A minibinder for an ABM domain-containing protein

The target is an ABM domain-containing protein from Gammaproteobacteria, and the sequence used here may be a single domain of it.

Target sequence: MFEQGLFITAELQVKPDIDLDTAIAAIHSFCEGMNSEKGCSMALPLQDRENPRRFIFWERYEDKAAFEHHFQAEHTQKFIQSGLTELVQAFETQLLTEQK

The site combines a stretch of strand, whose backbone is open to hydrogen bonding, with neighbouring helices that carry both hydrophobic and polar side chains. Facing it is a helical minibinder of 94 residues.

Starting binder: SIPRLRTIIAAMSGALLLLKMVQNTGSRGALGLVRQIAEENMAPRSRRAAVRLISQIEAAEDPREIRRLARRLKPVLERFKGRVEAELAAELRQ

The two are predicted to dock like this:
């Protein structure tokens, strides 16, 4: 069970002209980087069982500031600038609790 | 050079991905990286057009305005990426 935080769900599509094994290796490396960020406690890459080029990233950051600082990380910049994927959609969410 | 052109195309693809993140979440961090990519990779005229819109998004507080501005920025990035893709295609034909 996770404590409350800023939960990011992002759907990424590996581009059709990209070698899938290359993209998977990059995704693993990116997630290892995210899991090393002090403000990120979870980064899970989930692959669609029917469309192997579709991925869901489920991430937990302590707060909005931690998420915004994540874009300054070298592993984030490297993954983004590699051009392997497109972002289909993304959501900032929180645990459904009694918090308000 | 061909490697440089490929690098610019990949970076611009990343900027478009990040712009979608800005559009979906309003992320300031993602927008900051869009700015960095534009400044490092775009030709002067295209860069000025992109940075002007990025600065407007940075100043906006209304999510609807951010989405509207992001939609205007998208073709600026796409048009530049397309020009570099055309240049790469020409280089490869030689």
């Amino acid at each position: 069970m996770f404590e409350q935080g800023l939960f990011i769900t992002a759907e990424l599509q590996v581009k059709p002209d990209i070698d899938l094994d290359t993209a998977i290796a990059a995704i693993h490396s990116f997630c290892e980087g995210m899991n090393s960020e002090k403000g990120c406690s979870m980064a899970l890459p989930l692959q669609d069982r029917e469309n192997p080029r579709r991925f869901i990233f489920w991430e937990r950051y302590e707060d909005k500031a931690a998420f915004e600082h994540h874009f300054q990380a070298e592993h984030t910049q490297k993954f983004i600038q590699s051009g392997l994927t497109e972002l289909v959609q993304a959501f900032e969410t929180q645990l459904l609790t009694e918090q308000k | 050079s061909i490697p440089r052109l490929r690098t610019i195309i990949a970076a611009m693809s990343g900027a478009l991905l990040l712009l979608k993140m800005v559009q979906n979440t309003g992320s300031r961090g993602a927008l900051g990286l869009v700015r960095q990519i534009a400044e490092e990779n775009m030709a002067p005229r295209s860069r000025r057009a992109a940075v002007r819109l990025i600065s407007q998004i940075e100043a906006a507080e209304d999510p609807r305005e951010i989405r509207r501005l992001a939609r205007r920025l998208k073709p600026v990035l796409e048009r530049f990426k397309g020009r570099v893709e055309a240049e790469l295609a020409a280089e490869l034909r030689q």

The binder's first helix meets the target's strand between Glu86 and Glu92, and also reaches the target's Lys15, Phe71 and Ile80. Its second helix lies against the helical part of the site, from the target's Glu68 to Gln81. All structures and binding effects described here come from calculation, not experiment. Each variant carries mutations in the binder and is compared with the current lead, the best design so far, which at first is the starting binder.

The first variant has asparagine in place of Lys20, which rests on the target's Leu87 and hydrogen-bonds to the backbone of its Val88. Predicted affinity falls sharply. No reliable bound structure emerges, but asparagine is plausibly a poor substitute for a long side chain with a charged tip.

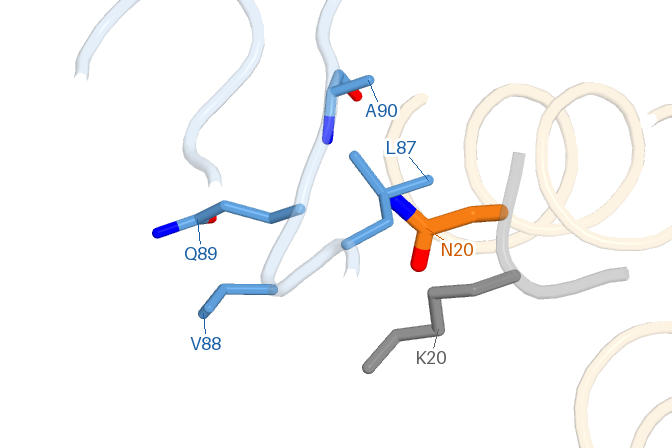
Asparagine (orange) in place of Lys20 (gray), with the target's Leu87, Val88, Gln89 and Ala90 in blue. Here and below, any dashes link polar atoms that lie close in one sampled model; the text counts only contacts that most of the models share.

The next combines serine in place of Ala10, isoleucine in place of Leu33 and tyrosine in place of Gln36. On the target, the alanine grazes Ile80 through Gly83, the leucine lies against Gln77 and Ile80, and the glutamine hydrogen-bonds to Gln77. The result is a large fall in predicted affinity. The modelled complex is too uncertain to show which mutation is responsible.

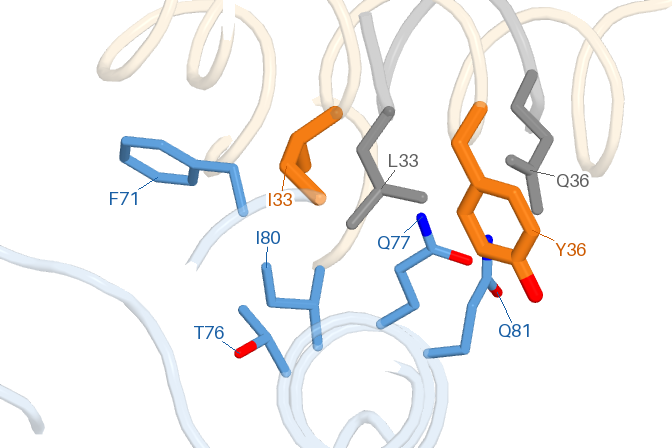
Isoleucine in place of Leu33 and tyrosine in place of Gln36, near the target's Gln77, Ile80 and Gln81.

Another variant puts leucine in place of Asn24, phenylalanine in place of Ala30 and threonine in place of Ile37. The asparagine hydrogen-bonds to the backbone of the target's Ala90, while the alanine and isoleucine touch its Phe71 and Gln81, respectively. Predicted affinity falls steeply, and the binder cannot be placed with confidence. A leucine side chain cannot form hydrogen bonds, which may be part of the cost.

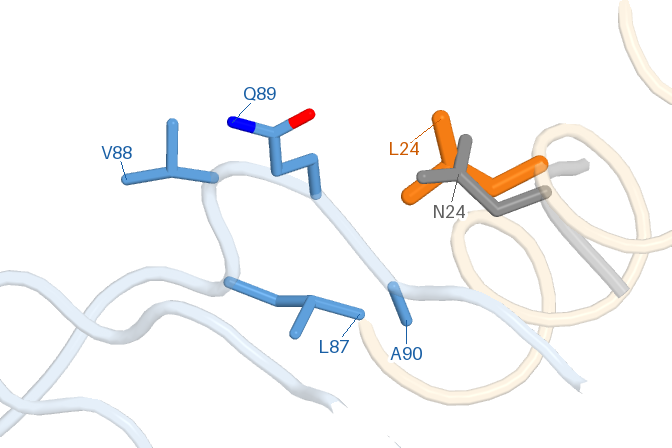
Leucine in place of Asn24, beside the target's strand from Leu87 to Ala90.

Tyrosine in place of Ser13 comes with valine in place of Leu18 and tryptophan in place of Gly29. On the target, Lys15 hydrogen-bonds to the serine, Phe71 and Ile80 meet the leucine, and Glu68 bonds to the glycine's backbone. Predicted affinity falls far below that of the current lead. With no dependable structure, crowding by the new rings and looser packing by valine are only possibilities.

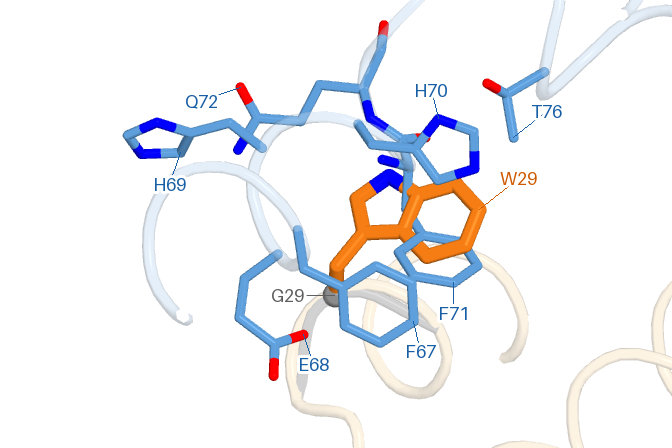
Tryptophan in place of Gly29, overlaid on the current lead's pose near the target's Phe67, Glu68 and Phe71.

A further variant carries tryptophan in place of Ser13, lysine in place of Thr25 and isoleucine in place of Ala30. The original residues contact the target's Lys15, Glu92 and Phe71, in that order. A steep fall in predicted affinity follows, and the binding arrangement is unresolved. Lysine could in principle pair with the target's Glu92, but all three side chains grow, and the interface may lack room for them.

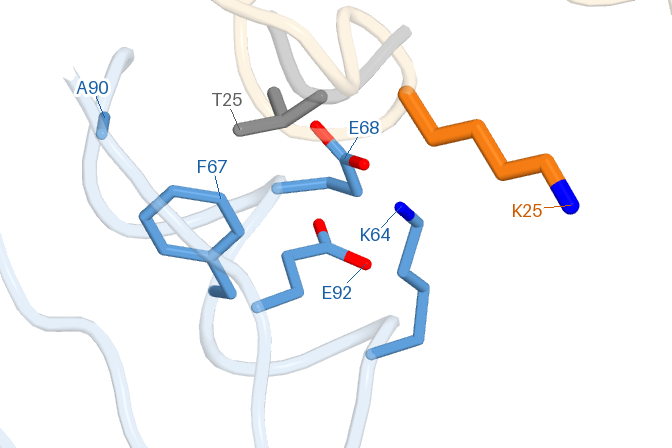
Lysine in place of Thr25, overlaid on the current lead's pose near the target's Lys64, Phe67 and Glu92.

Tyrosine in place of Gln36 is then tested alone, replacing the amide that hydrogen-bonds to the target's Gln77. Predicted affinity falls sharply, with no trustworthy model of the complex. This mutation could therefore account for the loss in the earlier variant that contained it. A rigid ring probably cannot present its polar group where the flexible glutamine does.

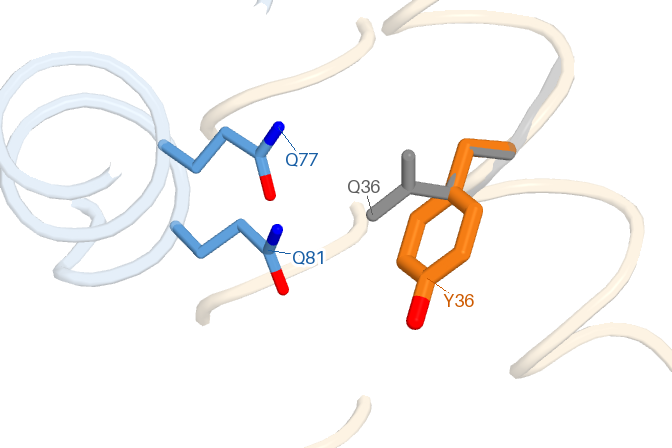
Tyrosine in place of Gln36, overlaid on the current lead's pose beside the target's Gln77 and Gln81.

The next variant has glutamate in place of Ser13, arginine in place of Ser27 and serine in place of Ile37. The original serines hydrogen-bond to the target's Lys15 and Glu68, respectively, and the isoleucine leans on its Gln81. Predicted affinity falls by a wide margin. Glu13 forms a salt bridge with the target's Lys15, and Arg27 forms one with its Glu92, while lying against its Phe67 and its positively charged Lys64. Ser37 makes no lasting contact, and the binder's Thr25, Arg28 and Gln36 lose their hold on the target's Glu92, Glu68 and Gln77. The new ion pairs apparently cannot repay these losses and the likely repulsion.

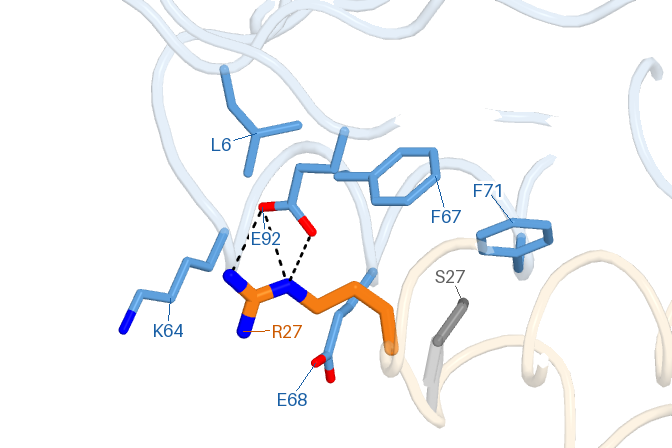
Arginine in place of Ser27, among the target's Lys64, Phe67, Glu68 and Glu92.

Valine in place of Gly14 adds a side chain where the binder only brushes the target's Ile80. The fall in predicted affinity is large. No convincing complex is modelled, but the helix may pass too close to the target here to admit a branched side chain.

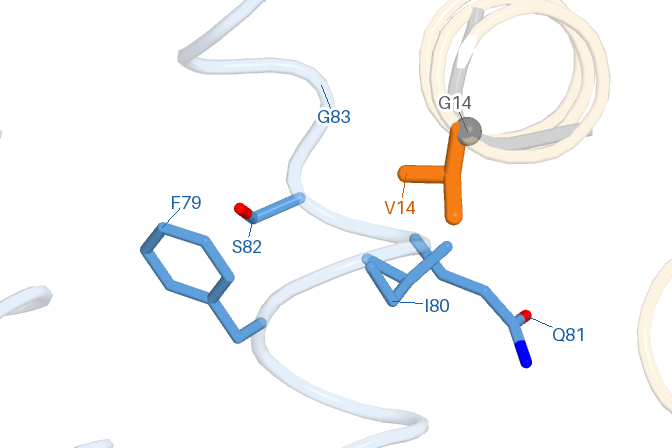
Valine in place of Gly14, overlaid on the current lead's pose near the target's Phe79 through Gly83.

Valine in place of Leu17 is combined with arginine in place of Leu33 and valine in place of Gln36. Leu17 covers the target's Glu86 and Leu87, Leu33 meets its Gln77 and Ile80, and Gln36 bonds to that same Gln77. Predicted affinity falls heavily, leaving the binder's position uncertain. Shorter reach, a charge beside hydrophobic surface and a missing amide could each contribute.

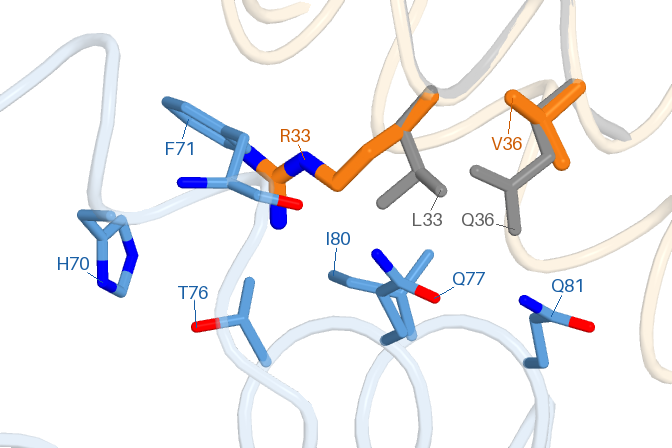
Arginine in place of Leu33 and valine in place of Gln36, overlaid on the current lead's pose near the target's Gln77 and Ile80.

Another variant brings methionine in place of Thr25, tyrosine in place of Leu33 and glutamine in place of Ile37. On the target, the threonine touches Glu92, the leucine Gln77 and Ile80, and the isoleucine Gln81. Predicted affinity falls. Met25 spreads across the target's Phe67, Ala90, Phe91 and Glu92, while Tyr33 keeps the leucine's partners and hydrogen-bonds to the target's Gln81, which Gln37 scarcely reaches. The binder's Met21 and Asn24 gain packing, and its Ser27 switches from the target's Glu68 to Glu92. However, Ser13 and Leu17 lose the target's Lys15 and Glu86, suggesting a shift that gives up more than it gains.

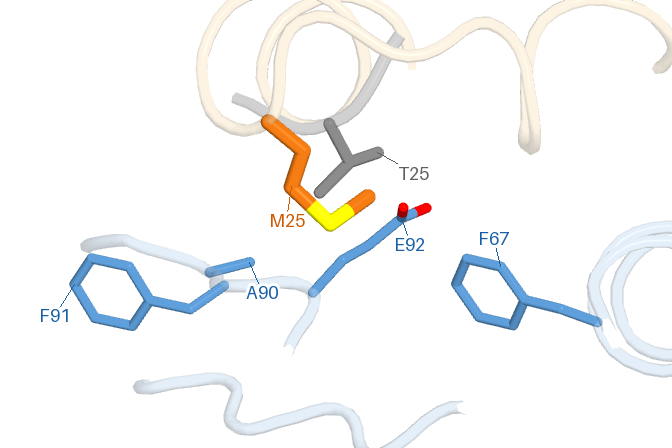
Methionine in place of Thr25, with the target's Phe67, Ala90, Phe91 and Glu92.

Histidine in place of Ala11 is joined by valine in place of Gly14 and methionine in place of Lys20. The alanine and glycine skim the target's Gln81 and Ile80, respectively, and the lysine engages its Leu87 and Val88. Predicted affinity falls greatly, and no clear binding mode appears. Valine at position 14 is costly by itself, so little can be concluded about its companions.

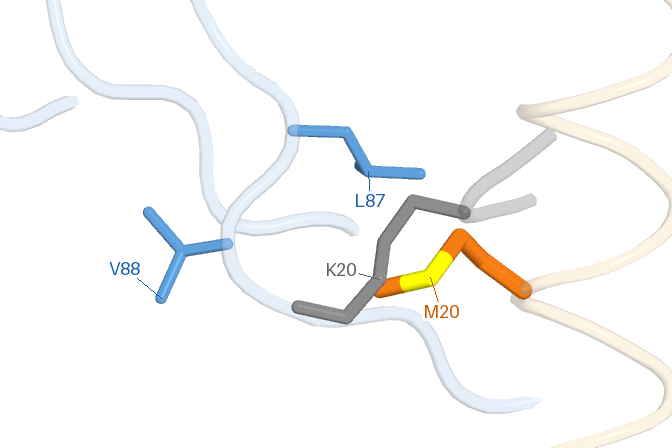
Methionine in place of Lys20, beside the target's Leu87 and Val88.

Next come valine in place of Leu17, leucine in place of Ala30 and aspartate in place of Gln36. On the target, the original leucine contacts Glu86 and Leu87, the alanine Phe71, and the glutamine Gln77. Together the mutations bring a large fall in predicted affinity. They may disturb the fit of both contacting helices, though there is no reliable structure to confirm it.

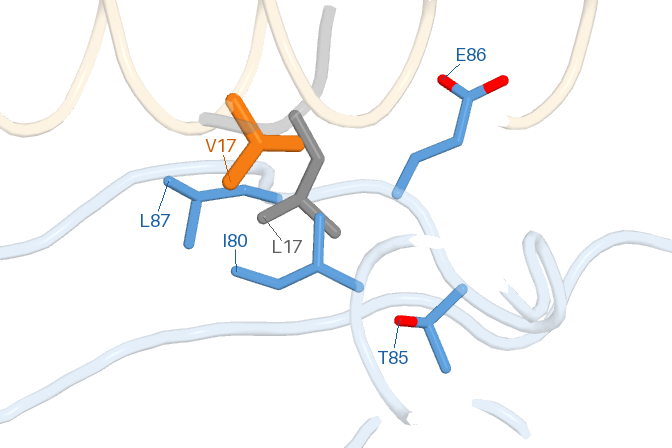
Valine in place of Leu17, near the target's Ile80, Thr85, Glu86 and Leu87.

Asparagine in place of Ala30 changes only the small residue that sits against the target's Phe71. Predicted affinity falls steeply, and the complex is poorly defined. Phenylalanine, isoleucine and leucine here also accompany large losses, albeit with other mutations, so the simplest inference is that little more than a methyl group fits.

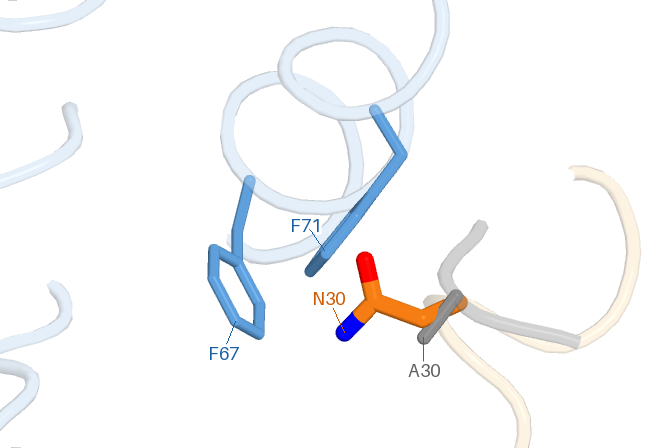
Asparagine in place of Ala30, overlaid on the current lead's pose beside the target's Phe67 and Phe71.

Methionine in place of Leu33 exchanges one hydrophobic side chain for another against the target's Gln77 and Ile80. There is a sharp fall in predicted affinity, with no well-defined bound state. Size alone is an unlikely cause, since the variant containing tyrosine here loses less. The shape or flexibility of methionine may matter more.

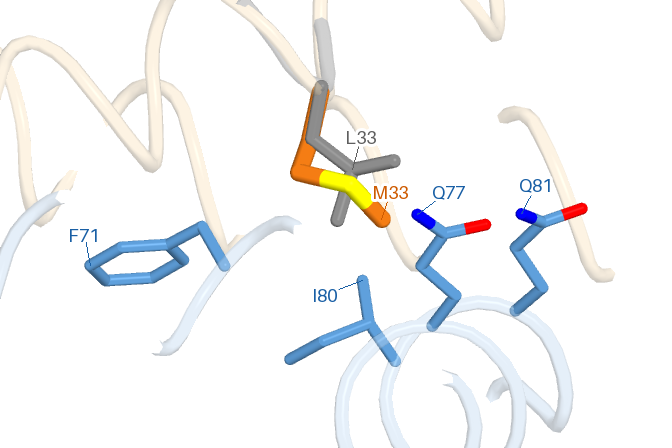
Methionine in place of Leu33, overlaid on the current lead's pose near the target's Phe71, Gln77, Ile80 and Gln81.

Lysine in place of Leu18 alters a residue nestled against the target's Phe71 and Ile80. Predicted affinity falls a long way. The model offers no firm placement, but burying a charge against these nonpolar side chains is a likely penalty.

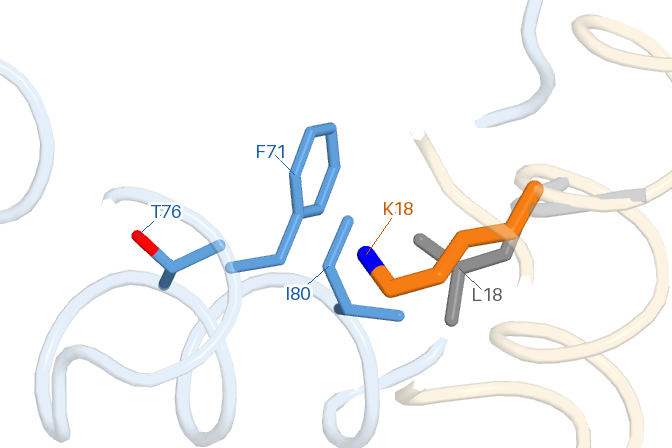
Lysine in place of Leu18, overlaid on the current lead's pose near the target's Phe71, Thr76 and Ile80.

Alanine in place of Glu91 removes a charge from the binder's fourth helix, at a position with no persistent target contact. Predicted affinity rises, and this variant becomes the current lead. The alanine makes no steady contact either, so the interface does not explain the gain. An indirect effect through helix stability or overall charge is possible.

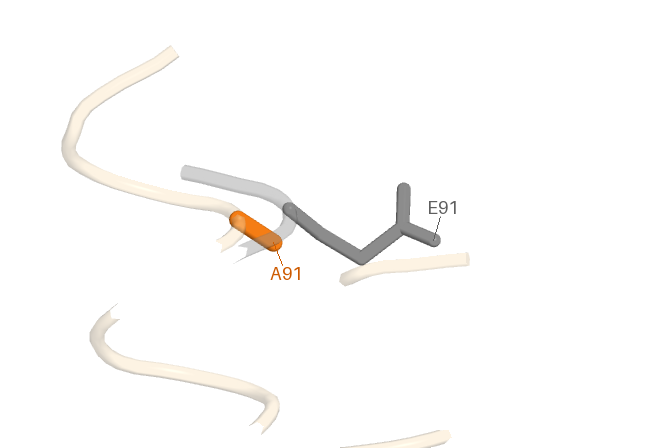
Alanine in place of Glu91, with no target residue near enough to be drawn.

With Ala91 retained, the next variant has glutamine in place of Lys20, the partner of the target's Leu87 side chain and Val88 backbone. Predicted affinity falls sharply. Yet the glutamine still rests on the target's Leu87 and hydrogen-bonds to the backbone of both residues, so these contacts do not account for the loss. Asparagine, methionine and glutamine all lack lysine's positive charge, which suggests that the charge itself matters. The current lead keeps its lysine.

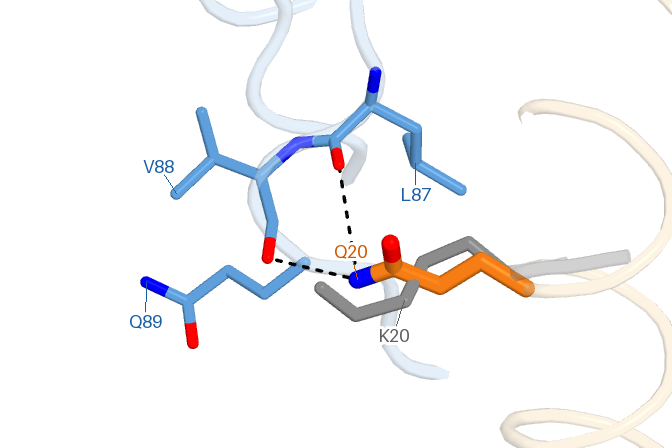
Glutamine in place of Lys20, beside the target's Leu87, Val88 and Gln89.

Aspartate in place of Ala10 is combined with leucine in place of Arg28 and glutamate in place of Leu92. The alanine lightly touches the target's Ile80 through Gly83, the arginine's backbone hydrogen-bonds to the target's Glu68, and the binder's Leu92 has no lasting target contact. Predicted affinity rises, making this the current lead. Asp10 now sits against the target's Ser82 and Gly83, Leu28 preserves the backbone bond, and the binder's Glu92 has no steady partner on the target. Closer contact at position 10 may help, but no single mutation can be credited.

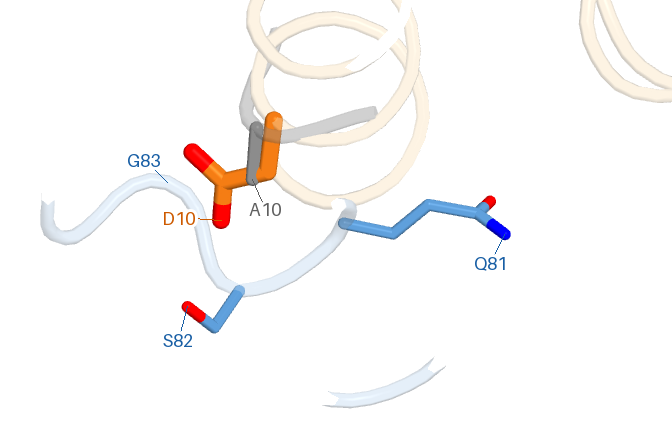
Aspartate in place of Ala10, with the target's Gln81, Ser82 and Gly83.

That variant is the best design overall. It carries Asp10, Leu28, Ala91 and Glu92, its modelled interface is confident, and its predicted affinity is far above that of the starting binder.

Final binder: SIPRLRTIIDAMSGALLLLKMVQNTGSLGALGLVRQIAEENMAPRSRRAAVRLISQIEAAEDPREIRRLARRLKPVLERFKGRVEAELAAAERQ

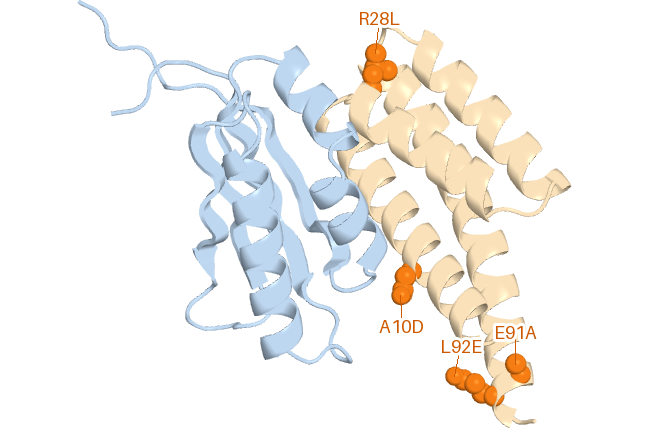
The whole final complex, with the target pale blue, the binder pale orange and the side chains that differ from the start as orange spheres.

Against this target, the predictions favor a closely fitted hydrophobic centre bordered by hydrogen bonds. On the binder's first helix, Leu17 and Met21 cover the target's Leu87, and Leu18 meets its Phe71 and Ile80. Lys20 and Asn24 bond to the backbone of the target's strand, and Ser13 to its Lys15. Ser27 and the backbone at binder positions 28 and 29 hold the target's Glu68, while Ala30, Leu33, Gln36 and Ile37 line its Phe71, Gln77 and Gln81.

Single mutations give the firmest guidance. In the binder, the predictions favor glycine at 14, a hydrophobic leucine at 18, a long positive side chain at 20, a very small one at 30, leucine over methionine at 33 and a flexible amide at 36. The predicted gains come from the rim and beyond, with alanine at 91 and with Asp10, Leu28 and Glu92 as a group. The predictions argue against adding bulk at close approaches, placing charge on the hydrophobic patch, and gaining new contacts at the expense of established ones.